Q: The target is the ascorbate-specific PTS system EIIA component from Fusobacterium: MLKNAVKGRVNIVENVNDWKEAITLAAKPLVEDGSVENSYIDAMIANVNKFGTYIVIAPKVAMPHSRPEDGVNKNCVSLLKVNEGVLFEGEEEKVYVFFVLGAVNSDSHIETLMELMELIEDEEKIDEIIEAGNVQEIMDLI

The starting nanobody, numbered sequentially, is: QVQLVESGGGLVQAGGSLRLSCAASGSGTIFFQSGWYRQAPGKQRELVAAITKSGNIRYADSVKGRFTLSRDNAKNTVYLQMNSLKPEDTAVYYCNVFGAGTYWGQGTQVTVSS

A: All structures and binding outcomes here are computed, not measured.

Q: Is this binder improved by F to L at positions 32 and 98? F32 touches target L113, M114 and M117, and F98 target M63 and H65.

A: It appears so, and this design becomes the parent. The leucines keep those contacts except M114, which leaves the gain unexplained.

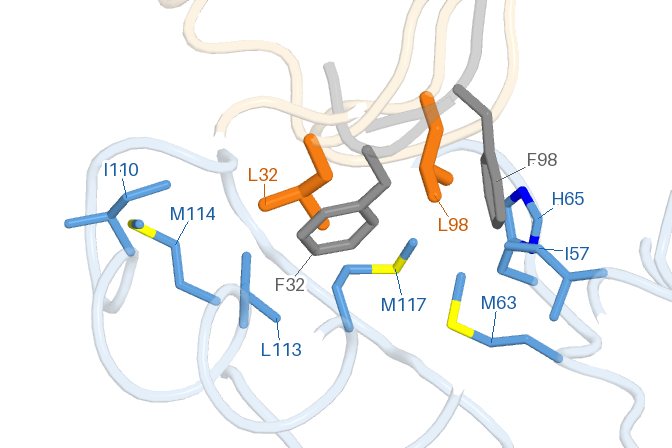
F to L at positions 32 and 98 (old side chains gray, new orange), near target M63, H65 and M117 (blue). Here and below, any dashes link polar atoms that lie close in one sampled model; some don't hold up in repeat predictions, and the text doesn't count them.

Q: What do T to N at position 29, R to V at 58 and L to H at 98 do to affinity? The old residues respectively graze target D107, hydrogen-bond to target I57's backbone, and touch target M63 and H65.

A: They sharply reduce predicted affinity. No reliable binding pose emerges, so losing the hydrogen bond or a nonpolar contact is only a possible cause.

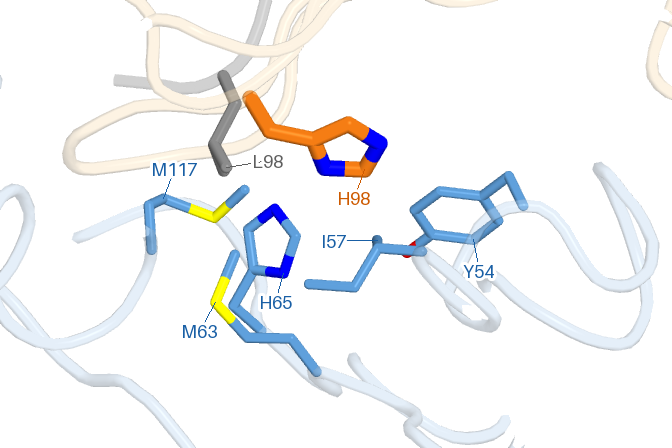
L to H at position 98, near target M63 and H65.

Q: Tighter or looser after L to F at position 32, R to L at 58 and G to H at 99? L32 touches target L113 and M117, R58 bonds to target I57, and G99 has no stable partner.

A: Much looser, by prediction, with no dependable pose. The starting binder accommodates F32, so suspicion falls on the other mutations.

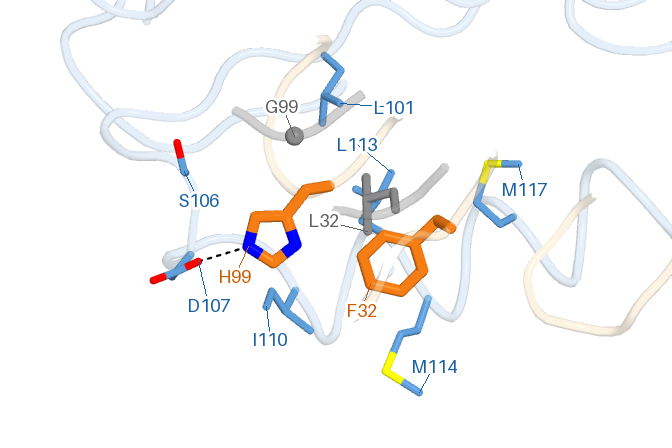
L to F at position 32 and G to H at 99, near target I110 and M117.

Q: Do G to I at position 28, L to A at 32 and Y to R at 103 improve on the parent? G28 grazes target S106 and D107, L32 touches target L113 and M117, and Y103 target R67.

A: No, they are a large predicted step backward. The binder's placement becomes uncertain; alanine may cover the target's nonpolar helix poorly.

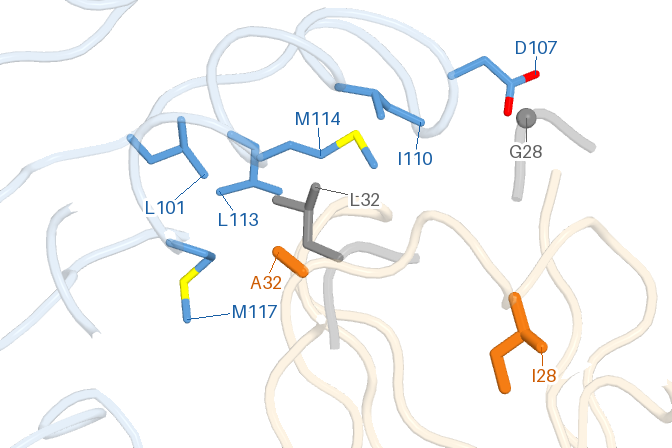
L to A at position 32 and G to I at 28, near target D107 and L113.

Q: Can I order A to V at position 100 and T to L at 102 without losing binding? A100 touches target N105, and T102 target Y54.

A: No, binding is expected to drop. V100 adds target A103, L102 adds target H65, and binder R45 reaches target F51, so the contacts don't explain the loss.

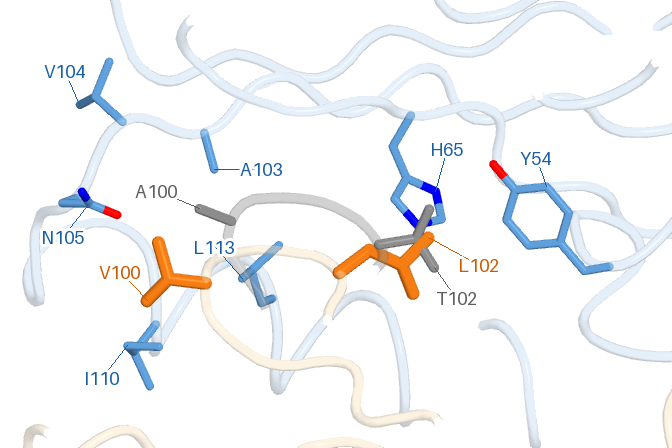
A to V at position 100 and T to L at 102, near target Y54 and N105.

Q: Would L to F at position 98 and G to L at 99 destabilise the complex? L98 touches target M63 and H65, while G99 lacks a steady contact.

A: No, the modelled complex is stabilised, making this the parent. F98 adds target L101, and L99 reaches target S106 and I110, while binder I30 leaves I110. Binder T102 now hydrogen-bonds to target H65, and R45 meets target F51. The larger side chains probably fill the interface better.

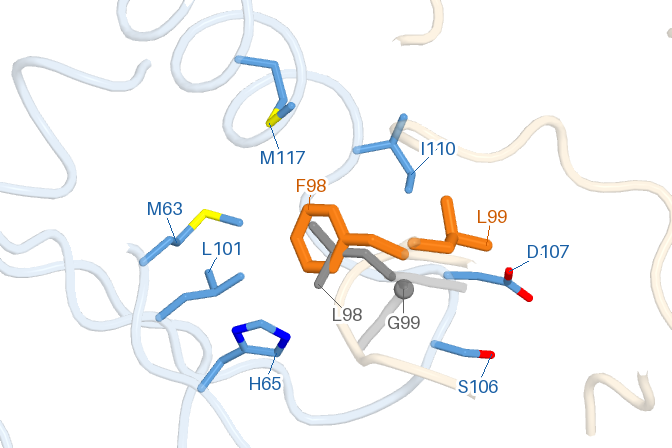
L to F at position 98 and G to L at 99, near target L101 and I110.

Q: Is the binder improved by G to T at position 101 and T to Q at 102? G101 grazes target H65; T102 bonds to it and touches target Y54.

A: It appears not; little changes, and the parent stays. Q102 keeps both interactions, suggesting another polar residue can serve. T101 meets target P68, while binder Y103 loses target R67.

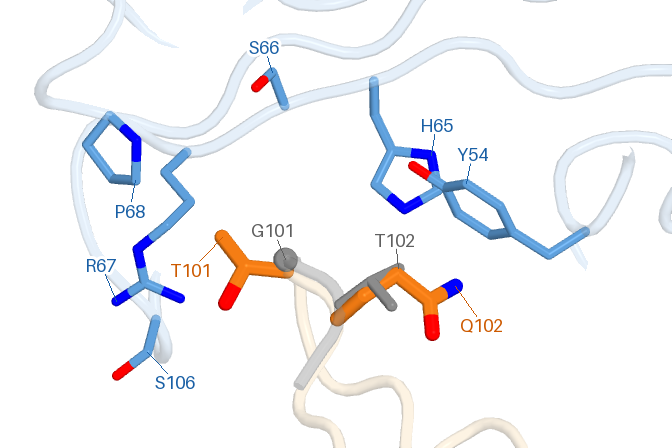
G to T at position 101 and T to Q at 102, near target H65 and P68.

Q: What happens to affinity with L to Q at position 32, T to N at 52 and L to T at 99? L32 touches target L113 and M117, T52 hydrogen-bonds to target E121, and L99 touches target S106 and I110.

A: Predicted affinity falls steeply. Q32 and N52 keep their partners, but T99 only skims the target. Polar side chains probably suit this nonpolar helix poorly.

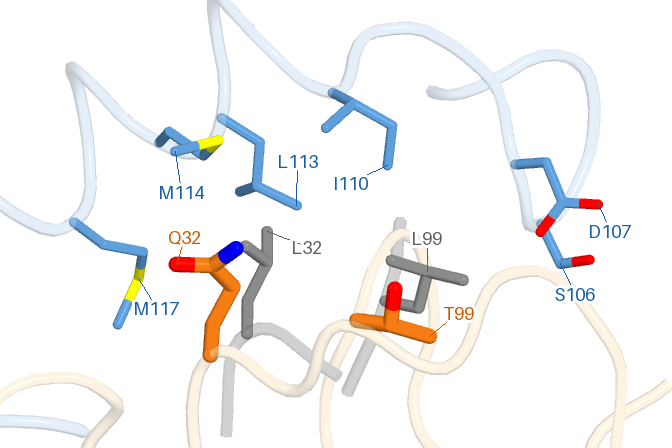
L to Q at position 32 and L to T at 99, near target I110 and L113.

Q: Tighter or looser after T to S at position 29, A to S at 100 and G to Q at 101? T29 has no stable partner, A100 touches target S106, and G101 grazes target H65.

A: Much tighter, by prediction, and this becomes the parent. S100 hydrogen-bonds to the backbone of target N105 and S106. S29 brushes target D107, and Q101 target H65 through P68 and S106. The bonds may anchor CDR3, though no mutation is isolated.

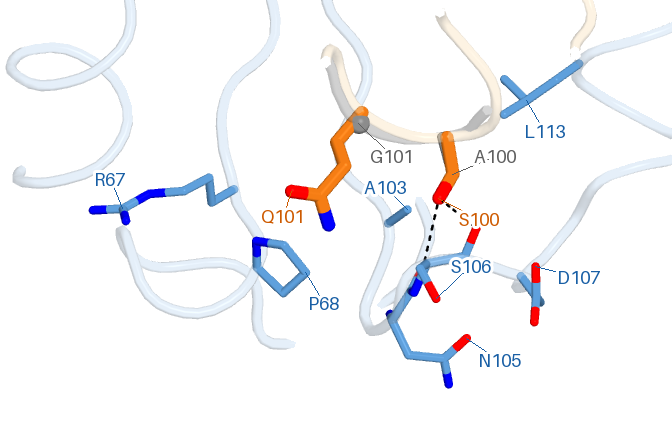
A to S at position 100 and G to Q at 101, near target P68, N105 and S106.

Q: Do F to H at position 98 and T to A at 102 beat the parent? F98 touches target M63, H65 and L101; T102 touches target Y54 and bonds to H65.

A: No, the prediction is far worse. H98 bonds to target H65 and touches Y54 but loses M63 and L101, and A102 loses its hydrogen bond. The new bond apparently cannot cover those losses.

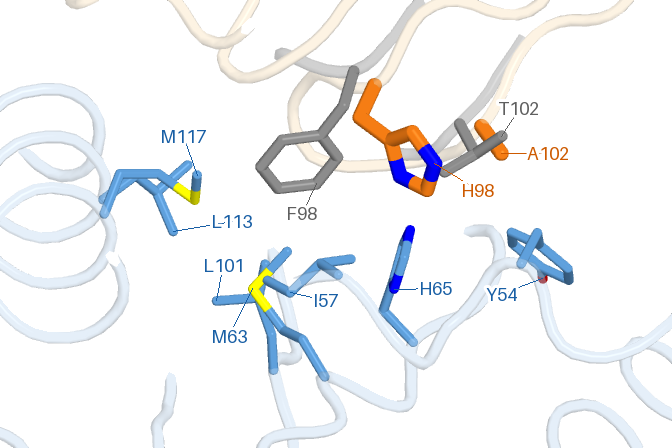
F to H at position 98 and T to A at 102, near target M63 and H65.

Q: Can I safely order F to Q at position 98 and Q to N at 101? F98 rests against target M63, H65 and L101, while Q101 skims the target's H65 loop.

A: No, expected binding drops sharply. N101 meets target R67, but Q98 makes only glancing contacts, again suggesting that position needs nonpolar bulk.

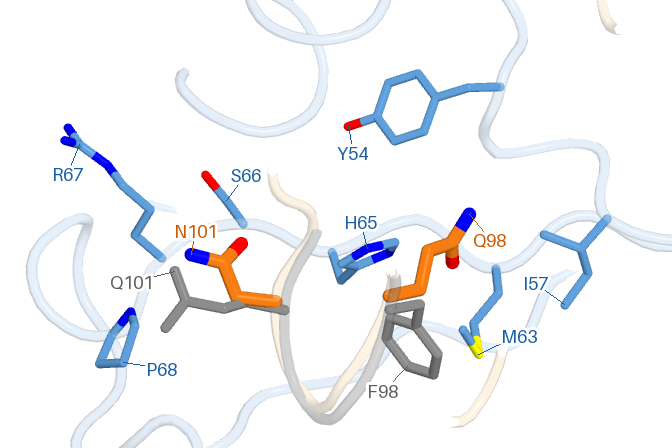
F to Q at position 98 and Q to N at 101, near target M63 and R67.

Q: Would N to S at position 56 and S to Y at 100 destabilise the complex? N56 hydrogen-bonds to target E121, and S100 to target N105 and S106.

A: No, predicted stability is similar, and the parent stays. S56 keeps its bond. Y100 lies against target P68, A103, N105 and S106, perhaps offsetting the lost backbone bonds.

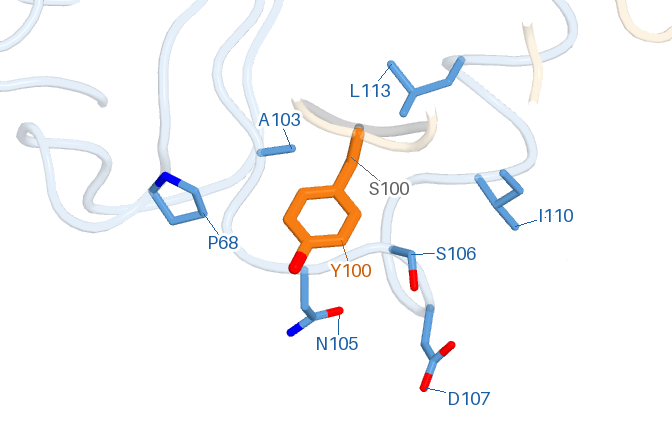
S to Y at position 100, near target P68, A103 and N105.

Q: Is the binder improved by S to T at position 29 and T to V at 102? S29 brushes target D107; T102 touches target Y54 and bonds to H65.

A: It appears not; predicted binding worsens. T29 has no stable partner, and V102 keeps only target Y54. Valine has threonine's shape without its hydroxyl, so the lost bond is a plausible cause.

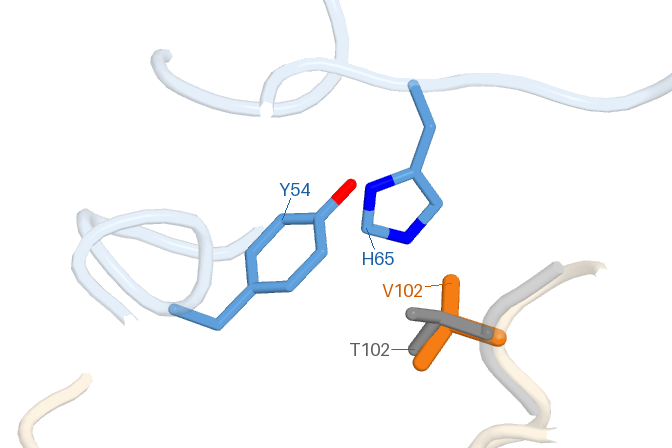
T to V at position 102, near target Y54 and H65.

Q: What do S to E at position 29 and S to P at 54 do to affinity? S29 brushes target D107, and S54 hydrogen-bonds to target E121.

A: They reduce predicted affinity. Neither new residue holds a contact. Proline cannot donate that bond, and target D107 may repel glutamate.

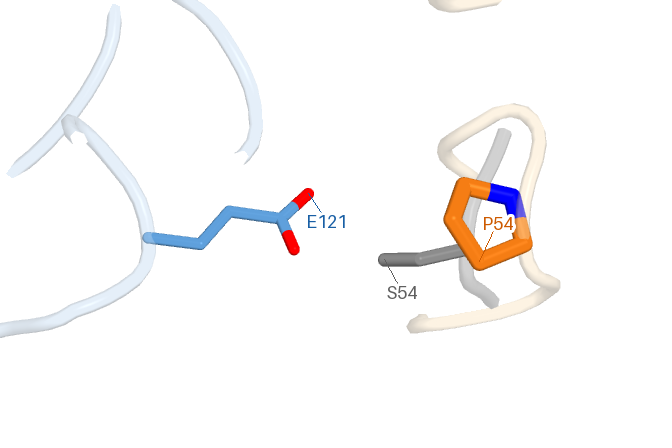
S to P at position 54, near target E121.

Q: Tighter or looser after S to A at position 100 and Q to R at 101? S100 bonds to target N105 and S106, and Q101 skims the target's H65 loop.

A: Neither, really, by prediction, so the parent stays. A100 touches target S106, and R101 lies against target R67 despite their like charges. Serine's bonds therefore seem dispensable in this combination.

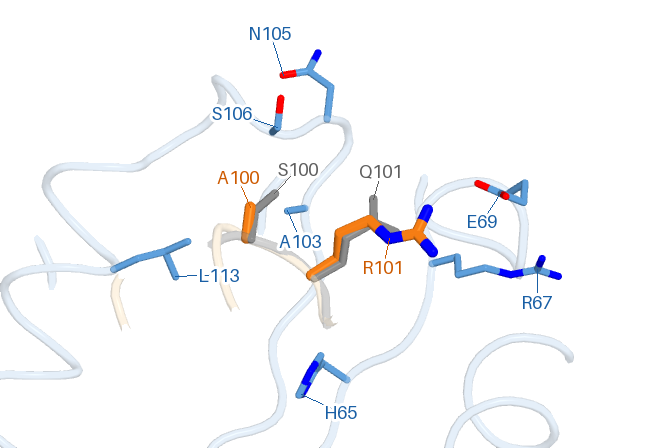
S to A at position 100 and Q to R at 101, near target R67 and S106.

Q: Which design is best overall?

A: The one carrying F to L at position 32, G to L at 99, T to S at 29, A to S at 100 and G to Q at 101. It is predicted to bind far better than the start: QVQLVESGGGLVQAGGSLRLSCAASGSGSIFLQSGWYRQAPGKQRELVAAITKSGNIRYADSVKGRFTLSRDNAKNTVYLQMNSLKPEDTAVYYCNVFLSQTYWGQGTQVTVSS

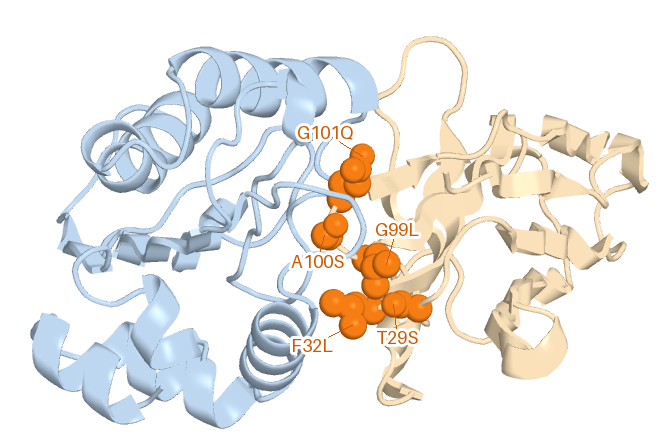
The final complex, with the target pale blue, the binder pale orange and mutated side chains as orange spheres.

Q: What does this target want from a binder?

A: The predictions favor nonpolar bulk at binder positions 32, 98 and 99: leucine against target L113 and M117, phenylalanine against M63, H65 and L101, and leucine against I110. The binder's framework Y37, R45 and W104 cover target F51 and Y54.

Around these, they favor hydrogen bonds from binder 52, 54 and 56 to target E121, from R58 to target I57's backbone, and from 102 to target H65. Binder positions 100 and 101 are more tolerant, with serine and glutamine in the best design.

They disfavor polar residues at 32, 98 or 99, nonpolar ones at 58 or 102, and proline at 54. Every design combines mutations, so each preference remains an inference.